Minibinder variants against the spermidine/putrescine-binding periplasmic protein

An arginine projects from a helix of the spermidine/putrescine-binding periplasmic protein, and in the starting model it met two glutamates and an isoleucine from a 77-residue minibinder. The binder had three helices, with a loop between the second and third that reached in among the target's polar and aromatic side chains. All structures here were computed, so each effect on binding is a prediction and was not measured.

Target sequence: MEGNRIGRRTVLRTAGAVAAATALAGCGTATGSSSSGGGRKRIVVSNSGGAYNDALTKAIYEPFTKETGITVTTVNYQSAQVIAQVRQGRPQVDLMDNSLLIFQKMARLDCLEPVDHDRLKSAKGAGIAVHNLPEYAVGKNVWASLMAYRTDSLKRAPKSWADFWNTDAFKGPRSLQSAEVDLPELEFALLADGVPLDKLYPLDVDRAFKAMSRIRGDVKKFWNTGALPAVLLGRKEVVATSLWAGRADELIKQGQPVAYQWNGARRMTNGWGIPKGADNTDAAYKLIDFSLRPEVQAAFAKLYPGGPVVPGAVKLLSEDVLATLPTSPQNLKTGFDADVAWWDKNQEAVTKRWQEWADA

Starting binder sequence: GLTPQERVVEEILIIFFELKAGEEELPTLDEFKTFLLSLFSHDSGGHEHFEETEDQLESTKEQAIEEFEEIIEELRQ

Each step applied one or two mutations to the baseline, the best design up to that point, and was ranked against it.

The first step combined Ile15 to Glu with Glu70 to Trp. Predicted affinity fell sharply, and the starting design remained the baseline. Ile15, on the binder's first helix, had rested against target Arg87 and Leu109, while Glu70, on the third, had formed a salt bridge with target Arg8. The variant could not be placed on the target with confidence. Putting a charge into a hydrophobic contact and removing an ion pair could each have hurt, but their effects could not be separated.

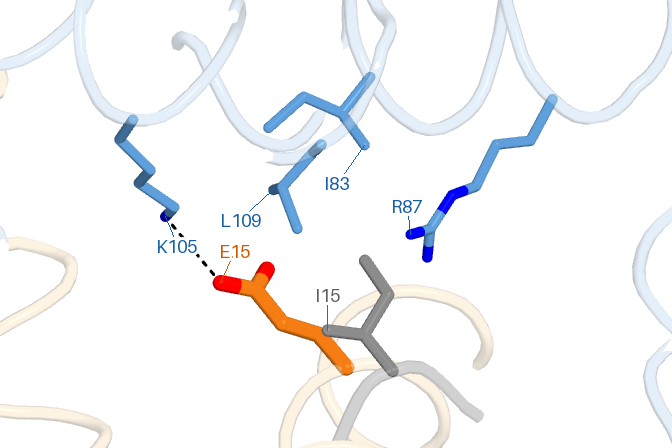
Ile15 to Glu, with the old side chain in gray, the new one in orange, and target Ile83, Arg87, Lys105 and Leu109 in blue. Each close-up shows one of several predicted models, with close polar atoms joined by dashes; some don't hold up in repeat predictions, and the text doesn't count them.

Phe17 to Met and Gly46 to Trp came next. This variant was predicted to bind far worse and was dropped. Phe17, on the first helix, had lain against target Val11 and Ala15, and Gly46, in the loop, had only grazed target Trp143, Trp244 and Arg247. Again no reliable bound arrangement emerged. Tryptophan may have been too large for the space glycine occupied, although losing the aromatic ring at position 17 may also have mattered.

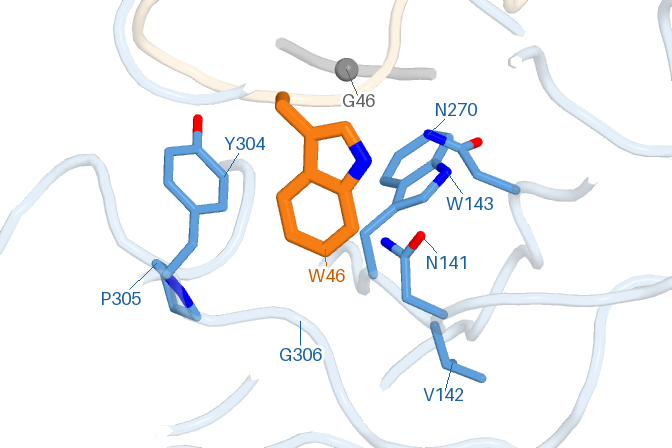
Gly46 to Trp, shown with target residues including Trp143, Asn270 and Tyr304.

Leu19 to Lys raised predicted affinity and became part of the baseline. The leucine, on the first helix, had made no consistent contact with the target, whereas the lysine formed a salt bridge with target Glu348. Binder Ser41 also gained a hydrogen bond to target Asp182. A long, positively charged side chain probably suited this position because it could reach a carboxylate that leucine could not use.

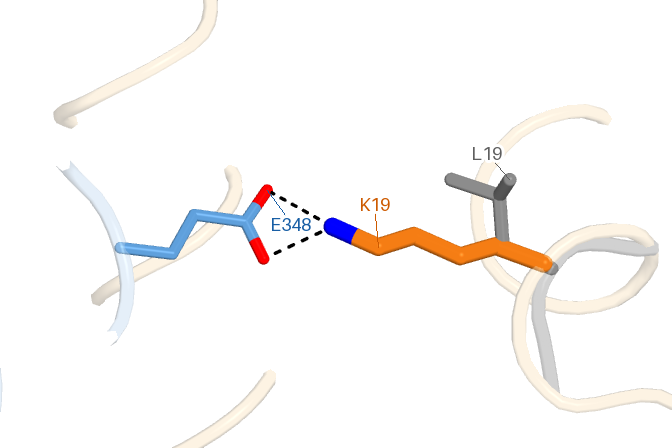
Leu19 to Lys beside target Glu348.

With Phe40 to Asp, the modelled interaction got weaker, so phenylalanine stayed. Its ring, at the end of the second helix, had covered target Ala80, and the aspartate found no lasting partner. The binder shifted, gaining a backbone hydrogen bond from Leu39 to target Ser79 but losing the bonds from Ser38 to target Lys105 and from Ser41 to target Asp182. The nonpolar contact seems to have helped seat this stretch of the binder.

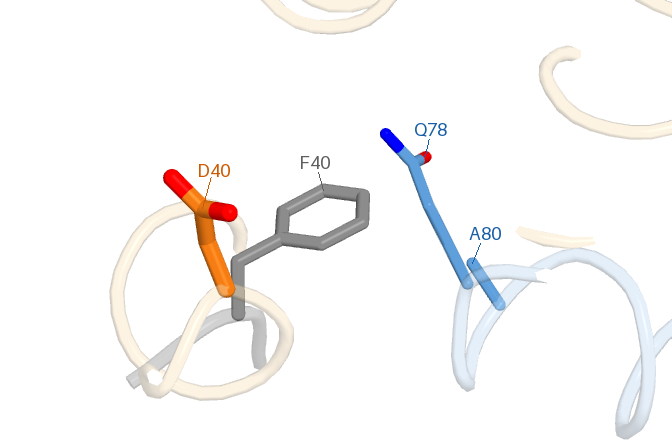
Phe40 to Asp with target Gln78 and Ala80.

Glu10 to Arg left predicted affinity about the same and was not kept. In the baseline, this first-helix glutamate had hydrogen-bonded to the backbone of target Gly7, while the arginine held no regular contact. As the binder moved, its Glu48 gained a salt bridge with target Arg247 and its Phe17 lost touch with target Val11. These gains and losses may have roughly cancelled.

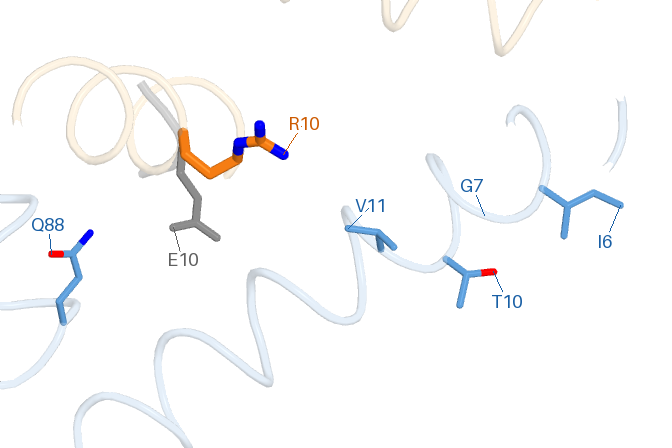
Glu10 to Arg with target Ile6, Gly7, Thr10, Val11 and Gln88.

The next step changed Ser38 to Val, and the result was predicted to bind better, making it the new baseline. Serine, on the second helix, had sat against target Gln347 and Glu348 and hydrogen-bonded to the latter. Valine gave up that bond but kept both packing contacts and the backbone hydrogen bond to target Lys105. Elsewhere, binder Asp43 came against target Ile102, and binder Ser41 lost its bond to target Asp182. A compact nonpolar group may have filled this space better than a hydroxyl did.

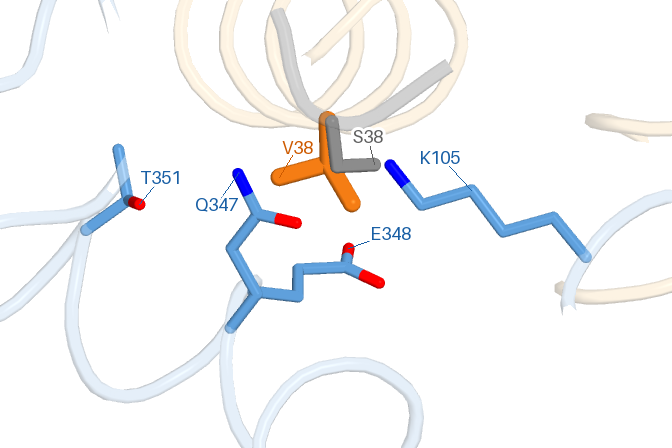
Ser38 to Val among target Lys105, Gln347, Glu348 and Thr351.

His42 to Gly made little difference to the modelled interaction, and the baseline kept histidine. This loop residue had touched target Ser99, Leu101, Trp143, Asp182, Leu183 and Met268, with a hydrogen bond to Asp182. Glycine retained only the backbone hydrogen bond to Ser99. Its neighbor Ser41, however, gained hydrogen bonds to target Lys105 and Asp182, which may have compensated. A side chain with many contacts was therefore not necessarily one the design depended on.

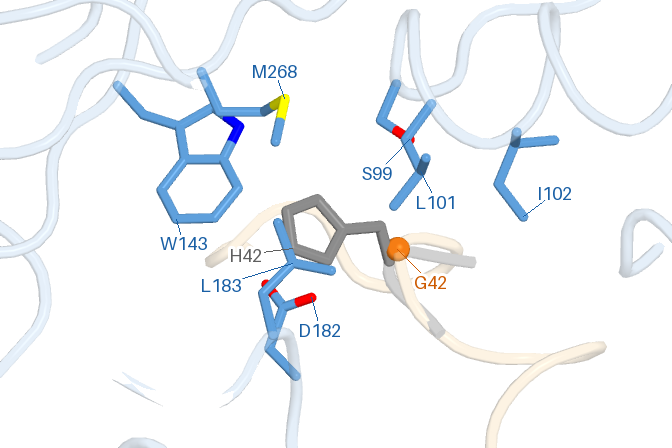
His42 to Gly with target residues including Ser99, Leu101, Trp143 and Asp182.

When Val38 was changed to Leu, predicted affinity fell, and valine was retained. Leucine made the same contacts with target Lys105, Gln347 and Glu348, so the differences lay elsewhere. Binder Thr34 lost its packing against target Thr351, and binder Asp43 lost its packing against target Gln78 and Ser79, although the loop gained backbone hydrogen bonds. The longer side chain plausibly nudged its neighbors out of place, suggesting a space that valine fitted better than either serine or leucine.

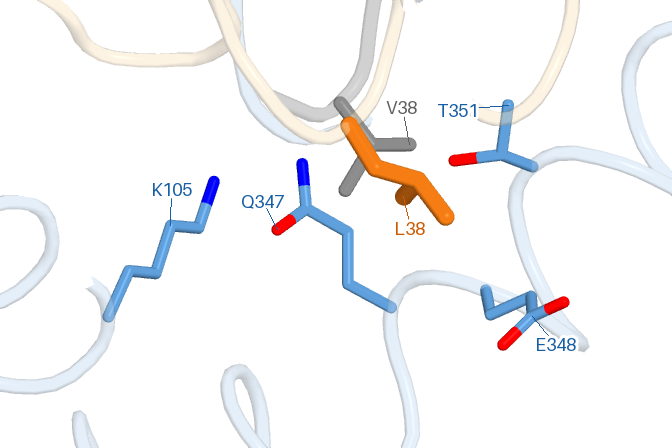
Val38 to Leu among target Lys105, Gln347, Glu348 and Thr351.

Ile14 to Ala and Glu24 to Ala were made together. The variant was predicted to bind about as well as the baseline, and neither mutation was carried forward. Position 14, on the first helix, only brushed target Leu12 and Arg87 with either side chain, and position 24, in the loop after that helix, had no persistent contact before or after. The binder shifted, bringing Leu75 against target Arg9 and taking Ile71 off target Val11. Neither original side chain appeared essential.

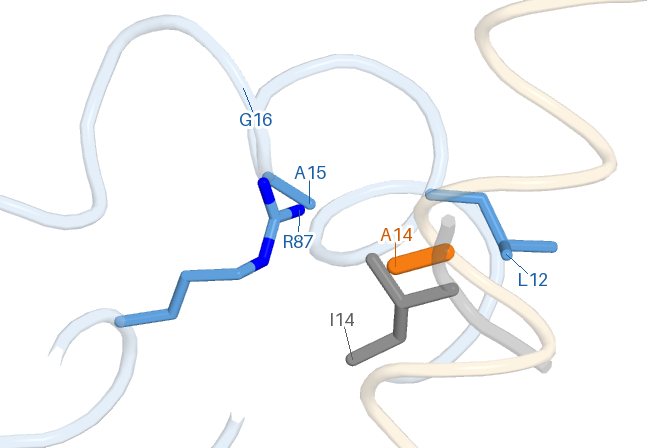
Ile14 to Ala with target Leu12, Ala15, Gly16 and Arg87.

After Glu10 to Leu, predicted affinity held roughly steady, and the baseline stood. Both residues made only glancing contact with target Gln88. A shift of the binder added packing from Val8 to target Ala84 and from Val38 to target Thr351, while removing a backbone hydrogen bond from Gly45 to target Asn98. Since acidic, basic and nonpolar residues had all fared alike, position 10 probably lay at a tolerant edge of the interface.

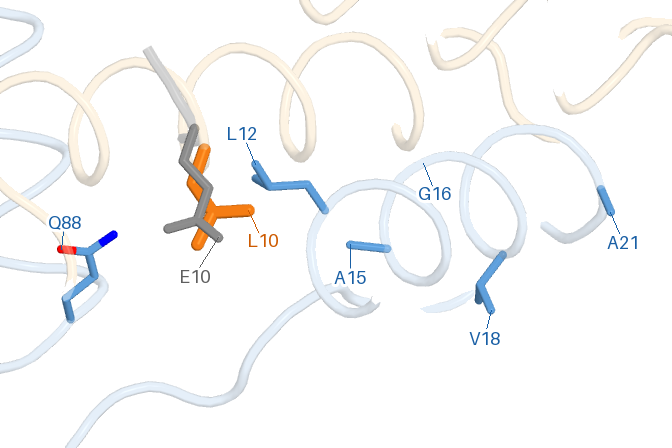
Glu10 to Leu with target residues including Leu12, Ala15 and Gln88.

His42 to Gly was then paired with Phe50 to Pro. The modelled interaction got stronger, and both mutations entered the baseline. Gly42 again kept just its backbone bond to target Ser99. At the far end of the loop, Phe50 had leaned on target Ser48 and Tyr52, whereas proline lay against target Gly49 and Gly50. New hydrogen bonds joined binder Ser41, Gly46 and His47 to target Lys105, Arg247 and Ser48, respectively, while binder Ser44 and Gly45 lost backbone bonds to target Asn98. Because Gly42 alone had been neutral, the gain likely came from proline or its combination with glycine. Proline restricts the backbone and may have steadied a favorable loop shape.

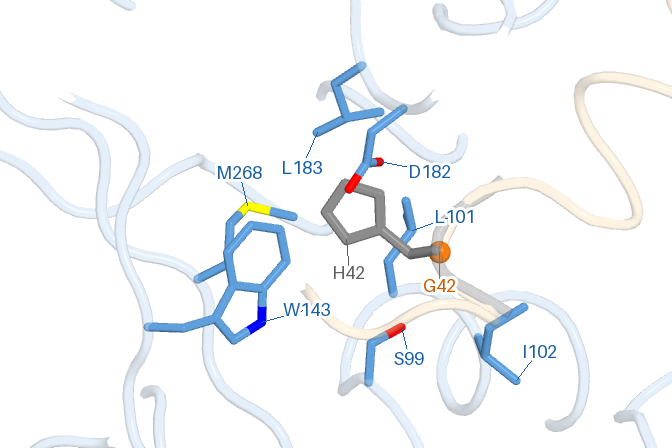
His42 to Gly with target residues including Ser99, Ile102, Asp182 and Leu183.

Ala21 to Gln with Glu31 to Asp produced no clear change in predicted affinity, and the pair was set aside. Gln21, just past the first helix, hydrogen-bonded to the backbone of target Thr14, where alanine had had no regular partner. On the second helix, Asp31 formed a salt bridge with target Lys352 in place of glutamate's faint contact with target Glu348. The added contacts did not explain the flat result, though polar pairs often gain little over their interactions with water.

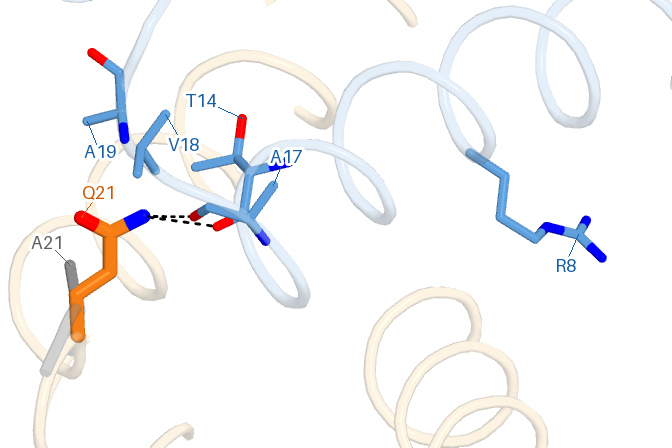
Ala21 to Gln with target residues including Thr14, Ala17 and Val18.

Changing Leu75 to Tyr left the modelled interaction about as strong as before, so leucine remained. Near the end of the third helix, it had lacked a stable target contact in the baseline. Tyrosine reached target Leu12, and binder Ile14 gained contact with target Thr14. Extra packing against this amino-terminal stretch of the target apparently counted for little.

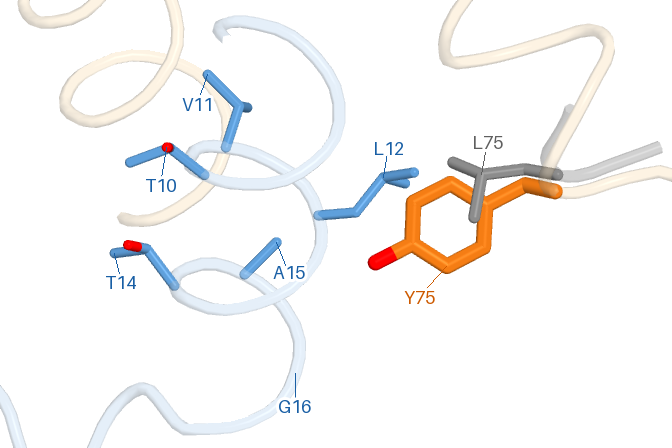
Leu75 to Tyr with target residues including Val11, Leu12 and Thr14.

A variant carrying Glu31 to Lys and Val38 to Leu was predicted to bind much worse and was discarded. Lys31 lost the glutamate's light touch on target Glu348, while Leu38 kept valine's contacts. Packing disappeared between binder Arg7 and target Gln88, binder Ile15 and target Leu109, and binder Thr34 and target Glu348. Leucine had already been unfavorable alone, and a lysine near target Lys352 may have added charge repulsion. Lys31 was never tested by itself, however, so its share remained uncertain.

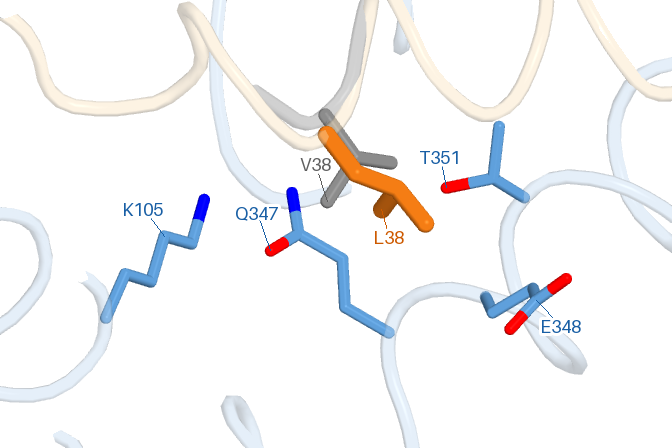
Val38 to Leu, shown with target Lys105, Gln347, Glu348 and Thr351.

Gly42 to Ile lowered predicted affinity, and glycine stayed in the baseline. Isoleucine settled against target Leu101 and Ile102 but lost the backbone hydrogen bond to target Ser99. Binder Val38 and Ser41 also lost their backbone bonds to target Lys105, and binder Asp43 came away from Ile102. A side chain branched so close to the backbone may have distorted the loop, costing more than the hydrophobic contact returned.

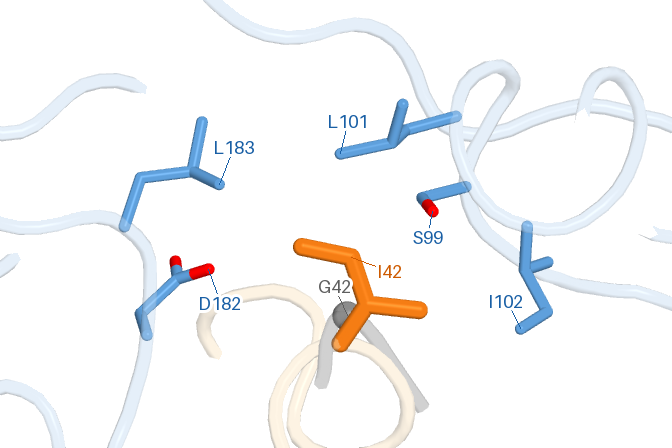
Gly42 to Ile with target Ser99, Leu101, Ile102, Asp182 and Leu183.

Glu11 to Tyr weakened the modelled interaction and was not adopted. The first-helix glutamate had lain against target Ala84, Arg87 and Gln88, forming a salt bridge with the arginine and a hydrogen bond with the glutamine. Tyrosine touched target Ile83, Ala84 and Arg87 but made neither polar interaction, and binder Ile15 lost contact with Arg87. The negative charge probably mattered more here than added aromatic surface.

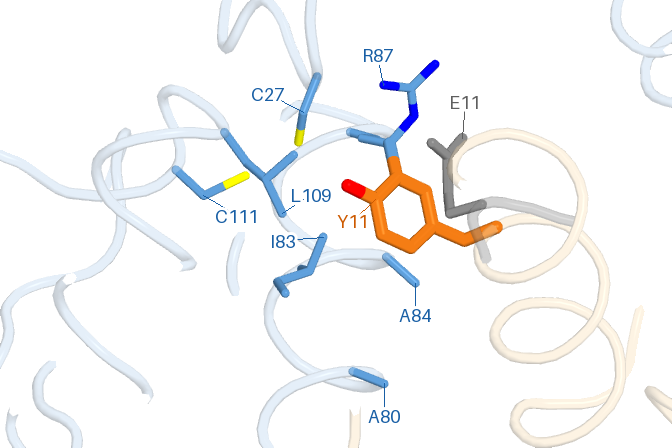
Glu11 to Tyr with target residues including Ile83, Ala84 and Arg87.

With Gly42 to Tyr, the design was predicted to bind worse, leaving the baseline unchanged. Tyrosine scarcely reached target Val181 and lost the backbone bond to target Ser99. Binder Ser41 lost its bond to target Lys105, and binder Asp43 its contact with target Ile102. Size alone was an unlikely cause, since histidine had matched glycine. Both of those had preserved the Ser99 bond, whereas isoleucine and tyrosine had not, which pointed to backbone placement as the deciding factor.

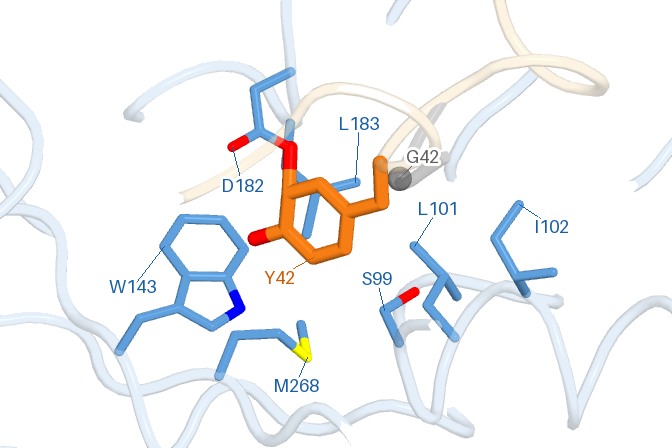
Gly42 to Tyr with target residues including Ser99, Ile102, Trp143 and Asp182.

The top-ranked design of the series carried Leu19 to Lys, Ser38 to Val, His42 to Gly and Phe50 to Pro. It was predicted to bind far better than the starting design, and its interface was modelled with confidence.

Final binder sequence: GLTPQERVVEEILIIFFEKKAGEEELPTLDEFKTFLLVLFSGDSGGHEHPEETEDQLESTKEQAIEEFEEIIEELRQ

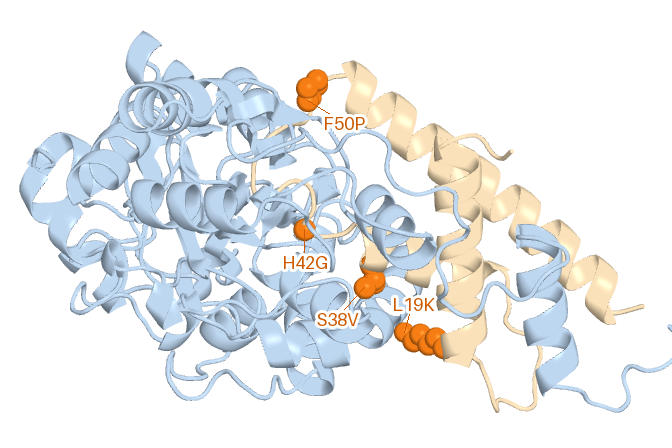
The whole final complex, with the target in pale blue, the binder in pale orange and the side chains that differ from the start as orange spheres.

Taken together, the predictions favored complementary charges on the binder's first helix, with Glu11 facing target Arg87 and Lys19 reaching target Glu348. On the second helix they favored a compact valine at position 38 against target Gln347 and Glu348, and phenylalanine at 40 over target Ala80. Nonpolar Ile15 and Phe17 and the small Gly46 looked worth retaining, although each had been mutated only as part of a pair. Binder Glu18, Thr34, Asp43 and His47 also made polar contacts in the final model but were never varied.

In the loop, the predictions favored proline at 50 alongside glycine at 42, with the backbone free to hydrogen-bond to target Ser99 and Lys105. Binder positions 10, 14, 21, 24 and 75 tolerated the changes tried without clear benefit. The choices to avoid, on these predictions, were tyrosine in place of the charge at 11, the longer leucine at 38, aspartate at 40, and residues at 42, such as isoleucine or tyrosine, that cost the loop its backbone hold on the target.